# Nanobody mutations against a Hydrogenophaga TonB family protein

The covered surface runs along a β-strand near the target's C terminus and across neighbouring, largely nonpolar loops. The target is a TonB family protein from Hydrogenophaga, possibly a single domain of it, and the binder is a 122-residue nanobody. All structures and binding outcomes here come from computation, and none is measured.

Target sequence: MKAITVVAPDYPKWISKVHSGSVLIRFTINPLGLVTGVTPRPDDNPELVRLMTEALETWRFEPPLRDGKPTSVRMNLPFRFAVQ

Starting nanobody: QVQLQESGGGLVQAGGSLRLSCAASGNTSRINEMGWYRQAPGKEREFVAGITSGGSIRYADSVKGRFTISRDNAKNTVYLQMNSLKPEDTAVYYCAVTVRYRGGVEFPLTYWGQGTQVTVSS

Predicted complex (target, then binder):
Amino acid sequence: MKAITVVAPDYPKWISKVHSGSVLIRFTINPLGLVTGVTPRPDDNPELVRLMTEALETWRFEPPLRDGKPTSVRMNLPFRFAVQ
Amino acid sequence: QVQLQESGGGLVQAGGSLRLSCAASGNTSRINEMGWYRQAPGKEREFVAGITSGGSIRYADSVKGRFTISRDNAKNTVYLQMNSLKPEDTAVYYCAVTVRYRGGVEFPLTYWGQGTQVTVSS
């Protein structure tokens, strides 16, 4: 699995002083290499979830392969937002 | 570019142990955390353990007390000692690096290993 386009969330310093921490986000990289099904945990910080979701939806990957055929890859990854 | 080379997977009986290694090479100056993720068939790829160059360690709750992560900064190599293995630990284990982006957001991104299979039989 190889990323083609990955852009970090827009996380300015003034937001970082009020909202920080980790969020755990489920998403799928579909057979076209696009991000779908972005699903956060209900109790995670909603502002951080919003920022990360906006970035995730712009990401692009090389189409994932399983046994040489296009497939989907399901992810459940932590994203850390540190105070600046 | 960063290249990741994993080793150490295999077949082991429940209760057994394995030690995984992952060496990073290439442009390693921006690596913050090196870590392990795993994915079983039909499941999501999930975090297992990570360690920063400064020695801060994180574990997924499901592996705390059984797995130990360590790092050799001079070799840019991370190790995962997996003890008391369970059938539920059966998965492909991926090495990944986390880069800190402008603005202080960190996540695994473009640098994943090819994965190493760990199979735990009952």

Numbering is sequential along each chain, not by an antibody scheme. At the start, binder framework residues Q39, G42 and R45 hydrogen-bond to target R74, with R45 also bonding to target N76. The binder's CDR3 loop pairs its backbone with target R80 and A82, and sets side chains against target V6, A8, P9, Y11, W59, F79 and F81. Mutations are always in the binder, and each variant is compared with the parent, the best design so far.

## 1. G103->S and P108->D

What G103->S and P108->D do, basically, is cut predicted binding sharply. In the parent's CDR3, G103 hydrogen-bonds through its backbone to target Q84, and P108 grazes target L77 and P78. The variant has no reliable placement on the target. A charge beside nonpolar residues could be responsible, as could altered loop geometry, but the mutations cannot be separated. Neither is kept.

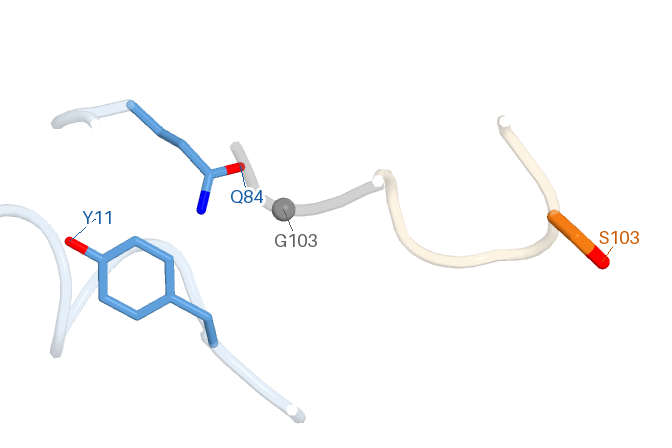
G103->S on the parent's pose near target Y11 and Q84, with the old side chain gray, the new one orange and target residues blue. Dashes in these pictures mark polar contacts in a single prediction; a bond that most other predictions lack is treated as absent in the text.

## 2. F107->L and L109->G

In the F107->L, L109->G variant, predicted binding is stronger than in the parent. L107 retains target A8 and W59, trades V6 and F79 for M52, and remains a nonpolar anchor. Position 109 gives up its packing against target V6 and W59, while binder P108 picks up target F79 and binder T110 picks up V6. Removing bulk may let CDR3 settle differently. Both mutations carry forward.

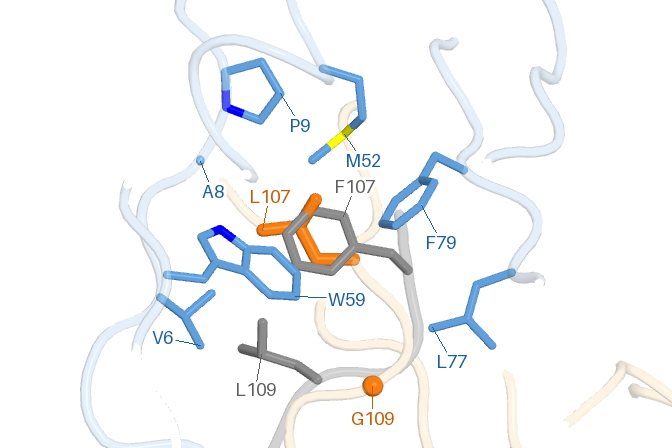
F107->L and L109->G among target V6, A8, M52, W59 and F79.

## 3. P108->Y

With P108->Y, the binder is predicted to hold the target far less tightly. The parent's proline rests against target F79, whereas the variant finds no dependable pose. Proline restricts the backbone, so tyrosine may cost the loop its shape despite offering more surface. The parent stays.

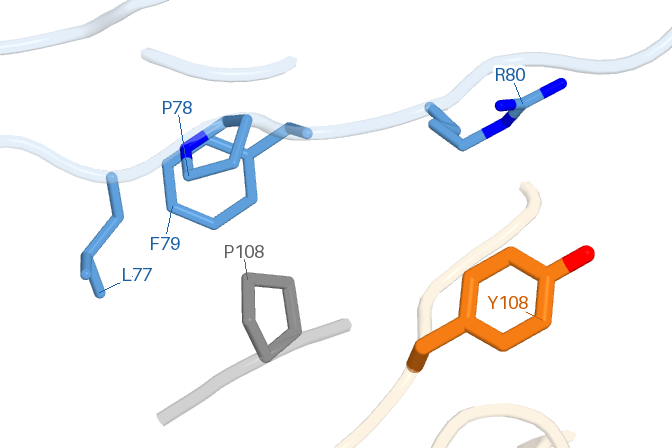
P108->Y on the parent's pose, beside target L77, P78 and F79.

## 4. P108->L and T110->V

log: mut=P108->L, T110->V vs ref=parent -> predicted worse. L108 meets target L77 and P78 in place of F79, and V110 touches target V6 as threonine did. Binder L107 gains target P9, but framework F47 loses target P78. Both new side chains suit a nonpolar surface, so the cost may lie in loop shape. Both are dropped.

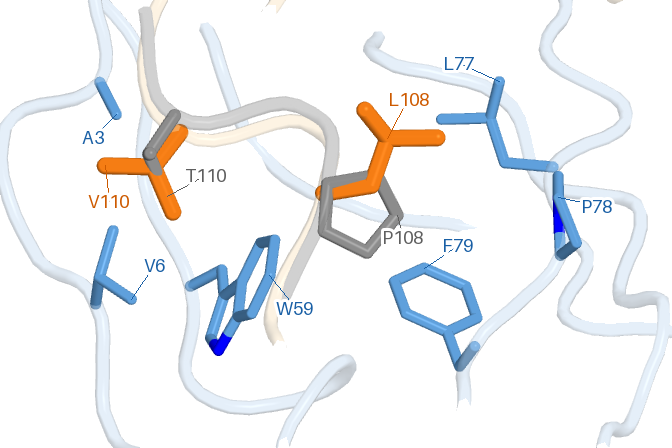
P108->L and T110->V with target V6, L77, P78 and F79.

## 5. R102->T and G109->A

The effect of R102->T with G109->A is to reduce predicted binding. CDR3 position 102 has no lasting target contact with either side chain. G109 only skims target F61 and L77, while A109 leans on target W59, and binder E33 gains a salt bridge to target R80. These added contacts do not explain the decline. The parent stands.

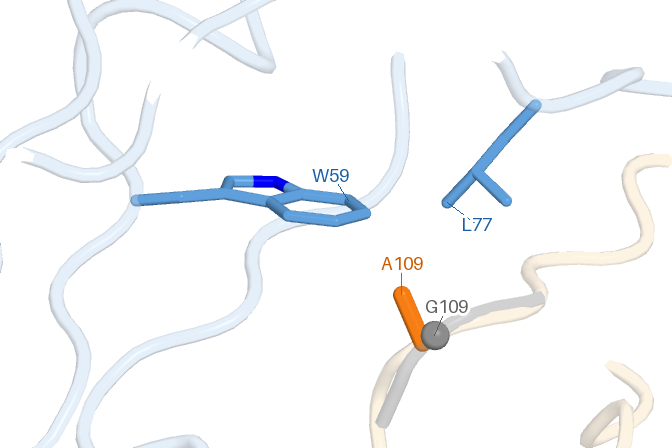
G109->A near target W59 and L77.

## 6. L107->V

In the L107->V variant, modelled binding is about as strong as in the parent. The shorter valine keeps target W59 but loses A8 and M52. Binder E106 gains contact with target R80 and binder P108 with target P78, which may compensate. A smaller nonpolar residue seems tolerable here, but L107 stays.

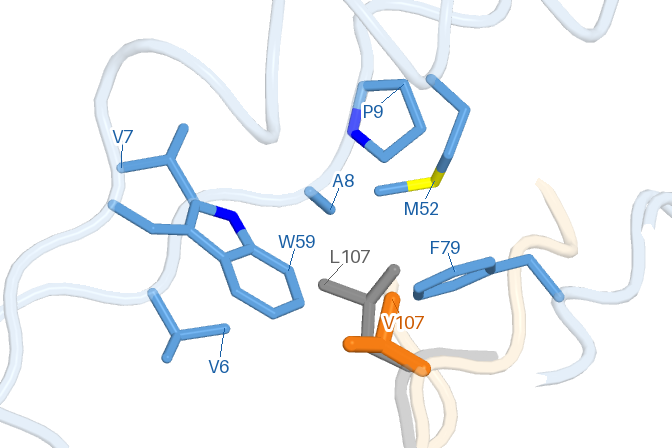
L107->V with target A8, M52 and W59.

## 7. N32->Y

With N32->Y, the binder is predicted to grip the target more tightly. This CDR1 position makes no persistent target contact before or after. The changes appear in CDR3, where E106 now lies against target R80 and L107 reaches target P9. An indirect effect on loop positioning is plausible, though unproven. Y32 carries forward.

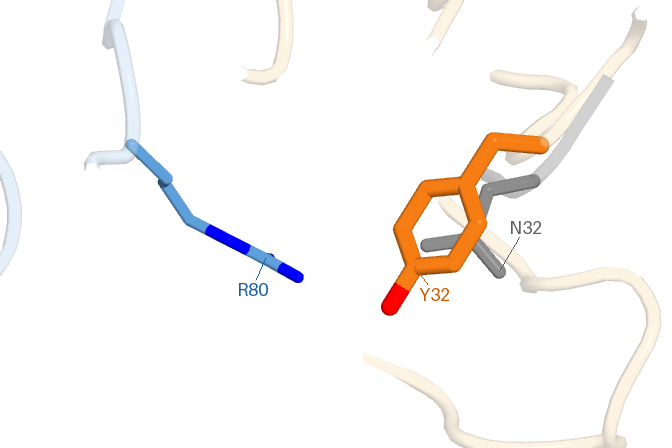
N32->Y shown with target R80.

## 8. T110->N

log: mut=T110->N vs ref=parent -> predicted about equal. Asparagine preserves the contact with target V6 but loses threonine's backbone hydrogen bond to target A3. Binder L107 also loses target W59, while binder E33 forms a salt bridge with target R80. The gain and losses may cancel, and T110 is retained.

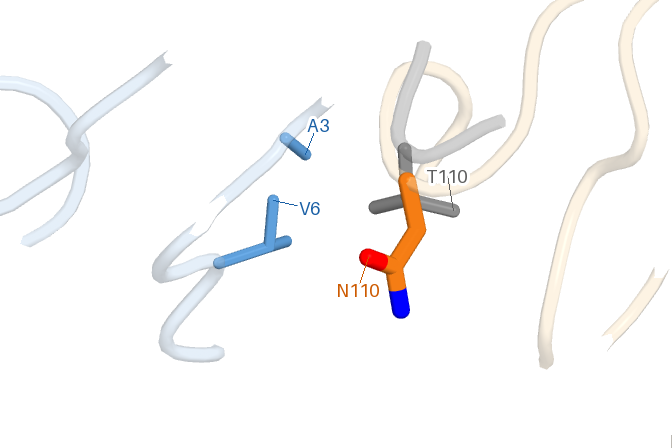
T110->N beside target A3 and V6.

## 9. P108->S

What P108->S does is weaken predicted binding by a wide margin. Proline sits against target L77 and F79, and with serine no trustworthy complex emerges. A small replacement fares as poorly as tyrosine, suggesting that the missing ring matters more than crowding does. P108 stays.

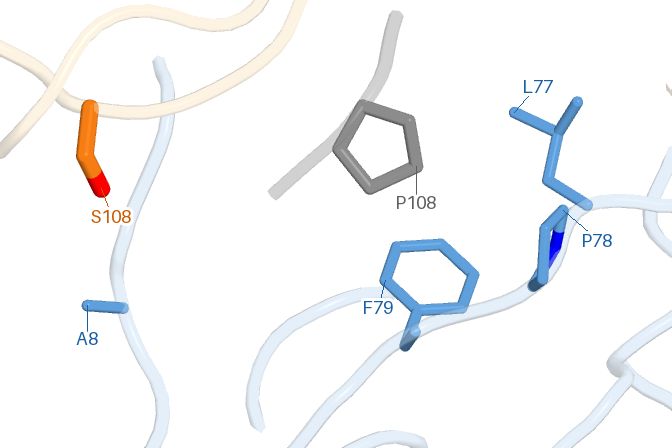
P108->S on the parent's pose, near target L77, P78 and F79.

## 10. V105->A and P108->L

In the V105->A, P108->L variant, predicted binding is much weaker than in the parent. V105 normally nestles among target P9, Y11 and F81, and P108 meets target L77 and F79. The variant cannot be placed with confidence. Since L108 kept a pose in variant 4, trimming valine may add to the damage, although the backgrounds differ. Neither is adopted.

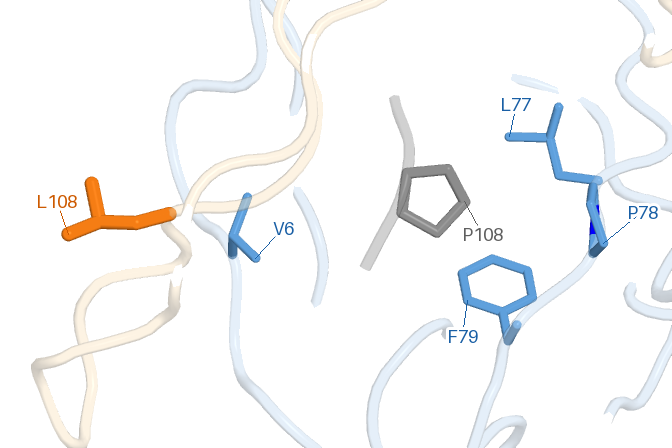
P108->L on the parent's pose, with target L77, P78 and F79.

## 11. L107->K

With L107->K, the modelled hold on the target is far looser. Leucine occupies a nonpolar patch formed by target A8, P9, M52, W59 and F79. The variant adopts a different pose, in which lysine merely brushes target E57. Burying a charged amine is costly, which probably disfavors the original arrangement. The parent is unchanged.

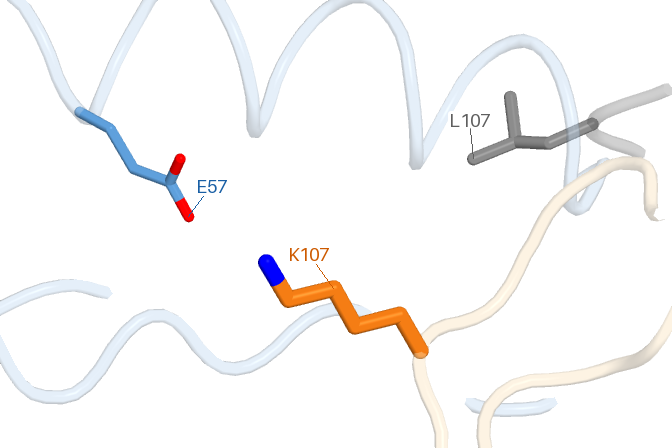
L107->K with target E57, the parent laid onto the variant's pose.

## 12. L107->F and T110->H

log: mut=L107->F, T110->H vs ref=parent -> predicted better. The restored phenylalanine contacts target A8, M52, W59 and F79, though not P9. H110 lies against target A3 and V6, without threonine's backbone bond to A3, and binder P108 loses target F79. The two rings may cover this nonpolar surface more fully, but neither can be credited alone. Both carry forward.

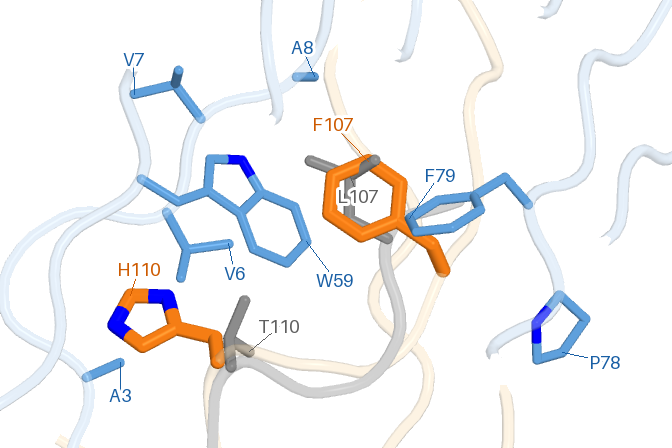
L107->F and T110->H among target A3, V6, A8, W59 and F79.

## 13. G103->F and H110->Y

Together, G103->F and H110->Y lower predicted binding steeply. F103 keeps the backbone bond to target Q84, but its ring finds no packing partner. Y110 holds target V6 and loses A3, while binder E33 gains a salt bridge to target R80. Extra bulk may strain the loop, but the contacts hardly account for so large a drop. Both are discarded.

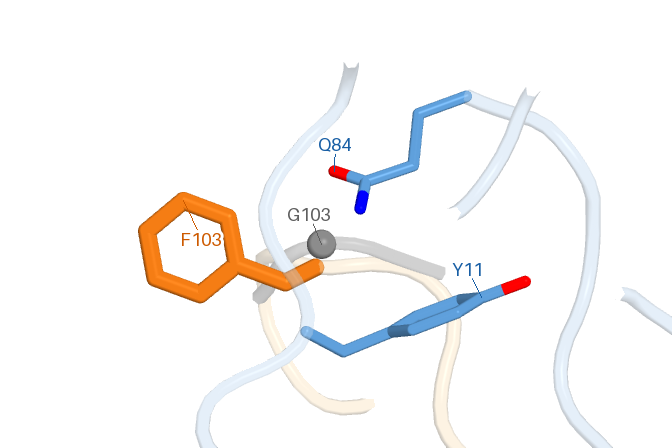
G103->F near target Y11 and Q84.

## 14. P108->V

In the P108->V variant, the predicted association is far weaker than in the parent. Proline now touches target L77 and P78, and the valine variant has no credible pose. Valine is similar in size and also nonpolar, which again points to backbone constraint as proline's likely contribution. The parent stays.

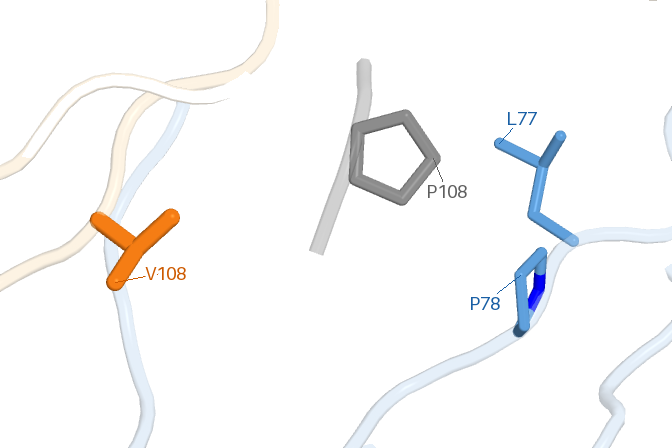
P108->V on the parent's pose, beside target L77 and P78.

## 15. V105->D and G109->K

With V105->D and G109->K, the binder is expected to bind much less tightly. In the parent, V105 contacts target P9, Y11 and F81, and G109 lies lightly against target A3, V6, W59 and F61. The variant yields no reliable complex. Each mutation brings a charge to a largely nonpolar site, so either could be responsible. Neither is kept.

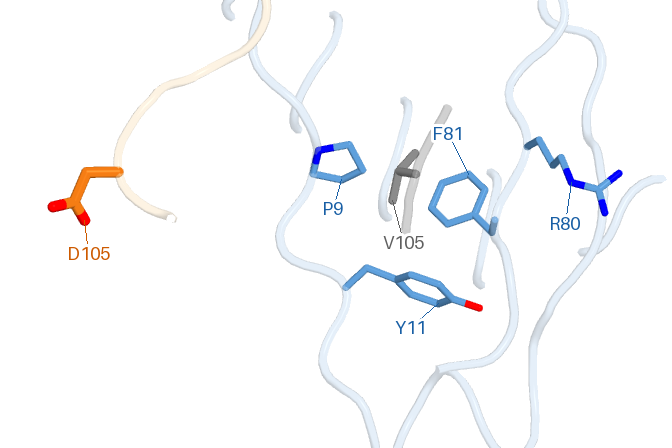
V105->D on the parent's pose, among target P9, Y11 and F81.

## 16. F107->L and P108->L

log: mut=F107->L, P108->L vs ref=parent -> predicted far worse. The parent's F107 engages target A8, M52, W59 and F79, and its P108 engages L77 and P78. The variant's placement is uncertain. Leucine served at 107 in earlier parents, so suspicion falls on losing proline, perhaps compounded by the smaller anchor. The parent stands.

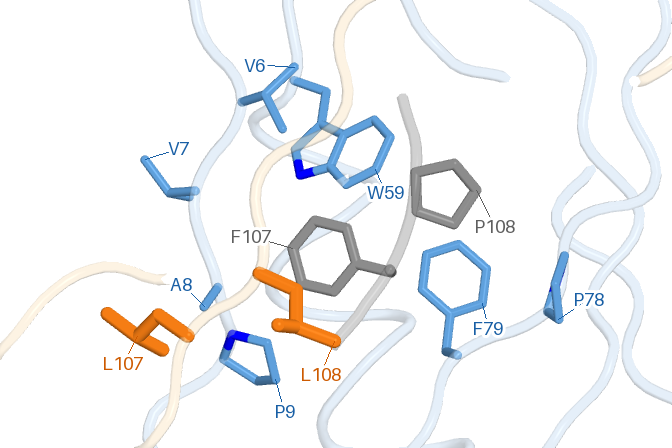
F107->L and P108->L on the parent's pose, with target A8, W59, P78 and F79.

## 17. F107->Y

What F107->Y does, basically, is reduce predicted binding severely. Tyrosine keeps target A8, W59 and F79, gains V6 and hydrogen-bonds to the A8 backbone, but loses M52. The only chemical difference is a hydroxyl. Burying it may cost more than the new bond repays, or may push the ring out of its best position. F107 stays.

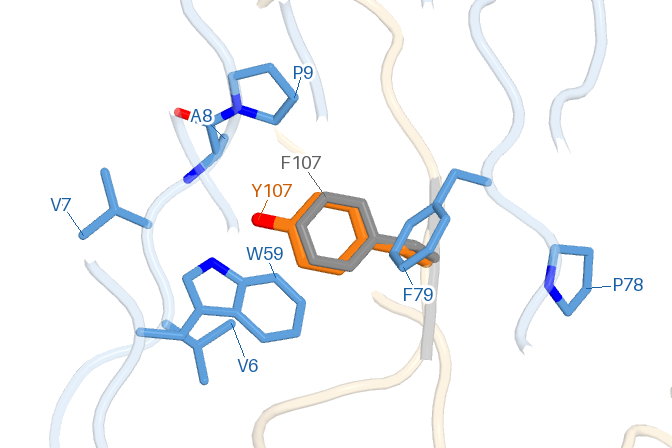
F107->Y with target V6, A8, W59 and F79.

## 18. G104->N and H110->L

In the G104->N, H110->L variant, computed binding is far weaker than in the parent. N104 retains the backbone pairing with target A82, adds packing against A82 and Q84, and bonds to the target V83 backbone. L110 forms a backbone bond with target A3 and touches V6 and W59. Elsewhere, binder Q1 gains a bond to target K2 and binder P108 regains target F79, but binder F107 loses target M52 and framework W112 loses target M75. The new contacts may come at the price of a shifted or strained loop. Both mutations are dropped.

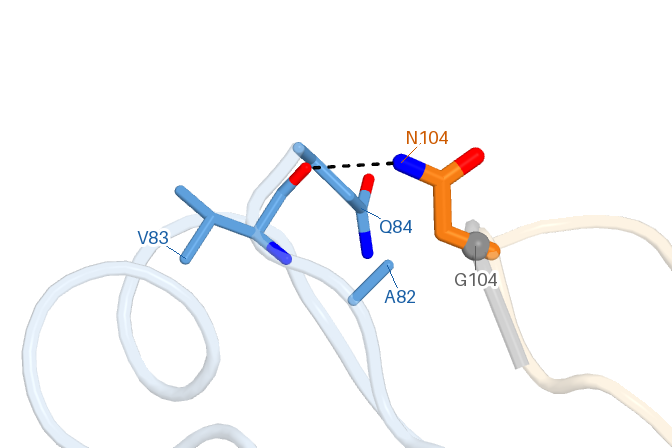
G104->N beside target A82, V83 and Q84.

## 19. Y101->D and G103->N

With Y101->D and G103->N, the binder is predicted to bind about as tightly as the parent. D101 still touches target A8, and N103 keeps the backbone bond to target Q84 while adding contact with Y11. Binder F107 trades target M52 for V7, binder P108 gains target F79, and binder H110 swaps its contact with target A3 for a bond to the V6 backbone. Neither Y101 nor G103 seems indispensable, at least in this combination. The parent is retained.

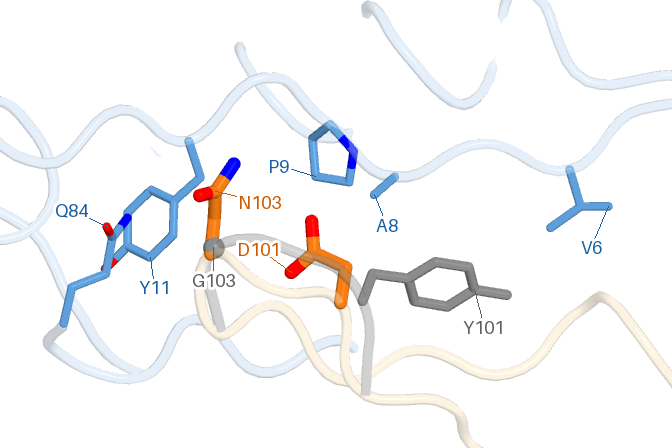
Y101->D and G103->N with target A8, Y11 and Q84.

## The resulting design

The best design is variant 12, predicted to bind far better than the start, with a confidently modelled interface. It carries N32->Y, L109->G and T110->H, and position 107 is back to its original phenylalanine.

Final nanobody: QVQLQESGGGLVQAGGSLRLSCAASGNTSRIYEMGWYRQAPGKEREFVAGITSGGSIRYADSVKGRFTISRDNAKNTVYLQMNSLKPEDTAVYYCAVTVRYRGGVEFPGHYWGQGTQVTVSS

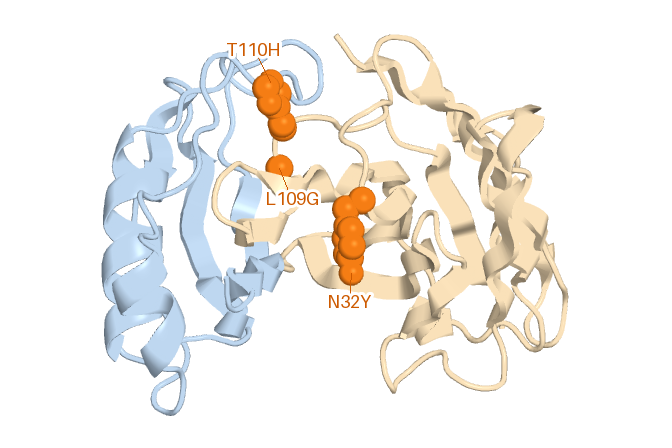
The whole final complex, with the target pale blue, the binder pale orange and side chains that differ from the start as orange spheres.

## What the predictions favor

The modelled interface rests on backbone hydrogen bonds along the target strand: binder Q39, G42 and R45 with target R74, R45 with N76, E106 with R80, and G104 with A82. Binder E44 forms salt bridges with target R26 and R74, and E106 with R80, while binder Y37 and W112 cover target L77. Of these binder positions only 104 is varied, so the case for the others is structural.

In CDR3, the predictions favor a purely nonpolar side chain at 107 against target A8, M52, W59 and F79. Phenylalanine, leucine and valine all serve, while lysine and tyrosine are strongly disfavored. They also favor proline at 108, since every variant lacking it fares worse. Valine at 105, facing target P9, Y11 and F81, and glycine at 104 and 109 are the safest choices, though all are changed only alongside other mutations. Position 110 accepts threonine, asparagine or histidine beside target V6, with histidine in the best design. Tyrosine at 32 helps, apparently indirectly.

The things to avoid are charge on the nonpolar patches, loss of the proline, and reliance on added contacts alone, since several variants gain hydrogen bonds or salt bridges and are still predicted to bind less well.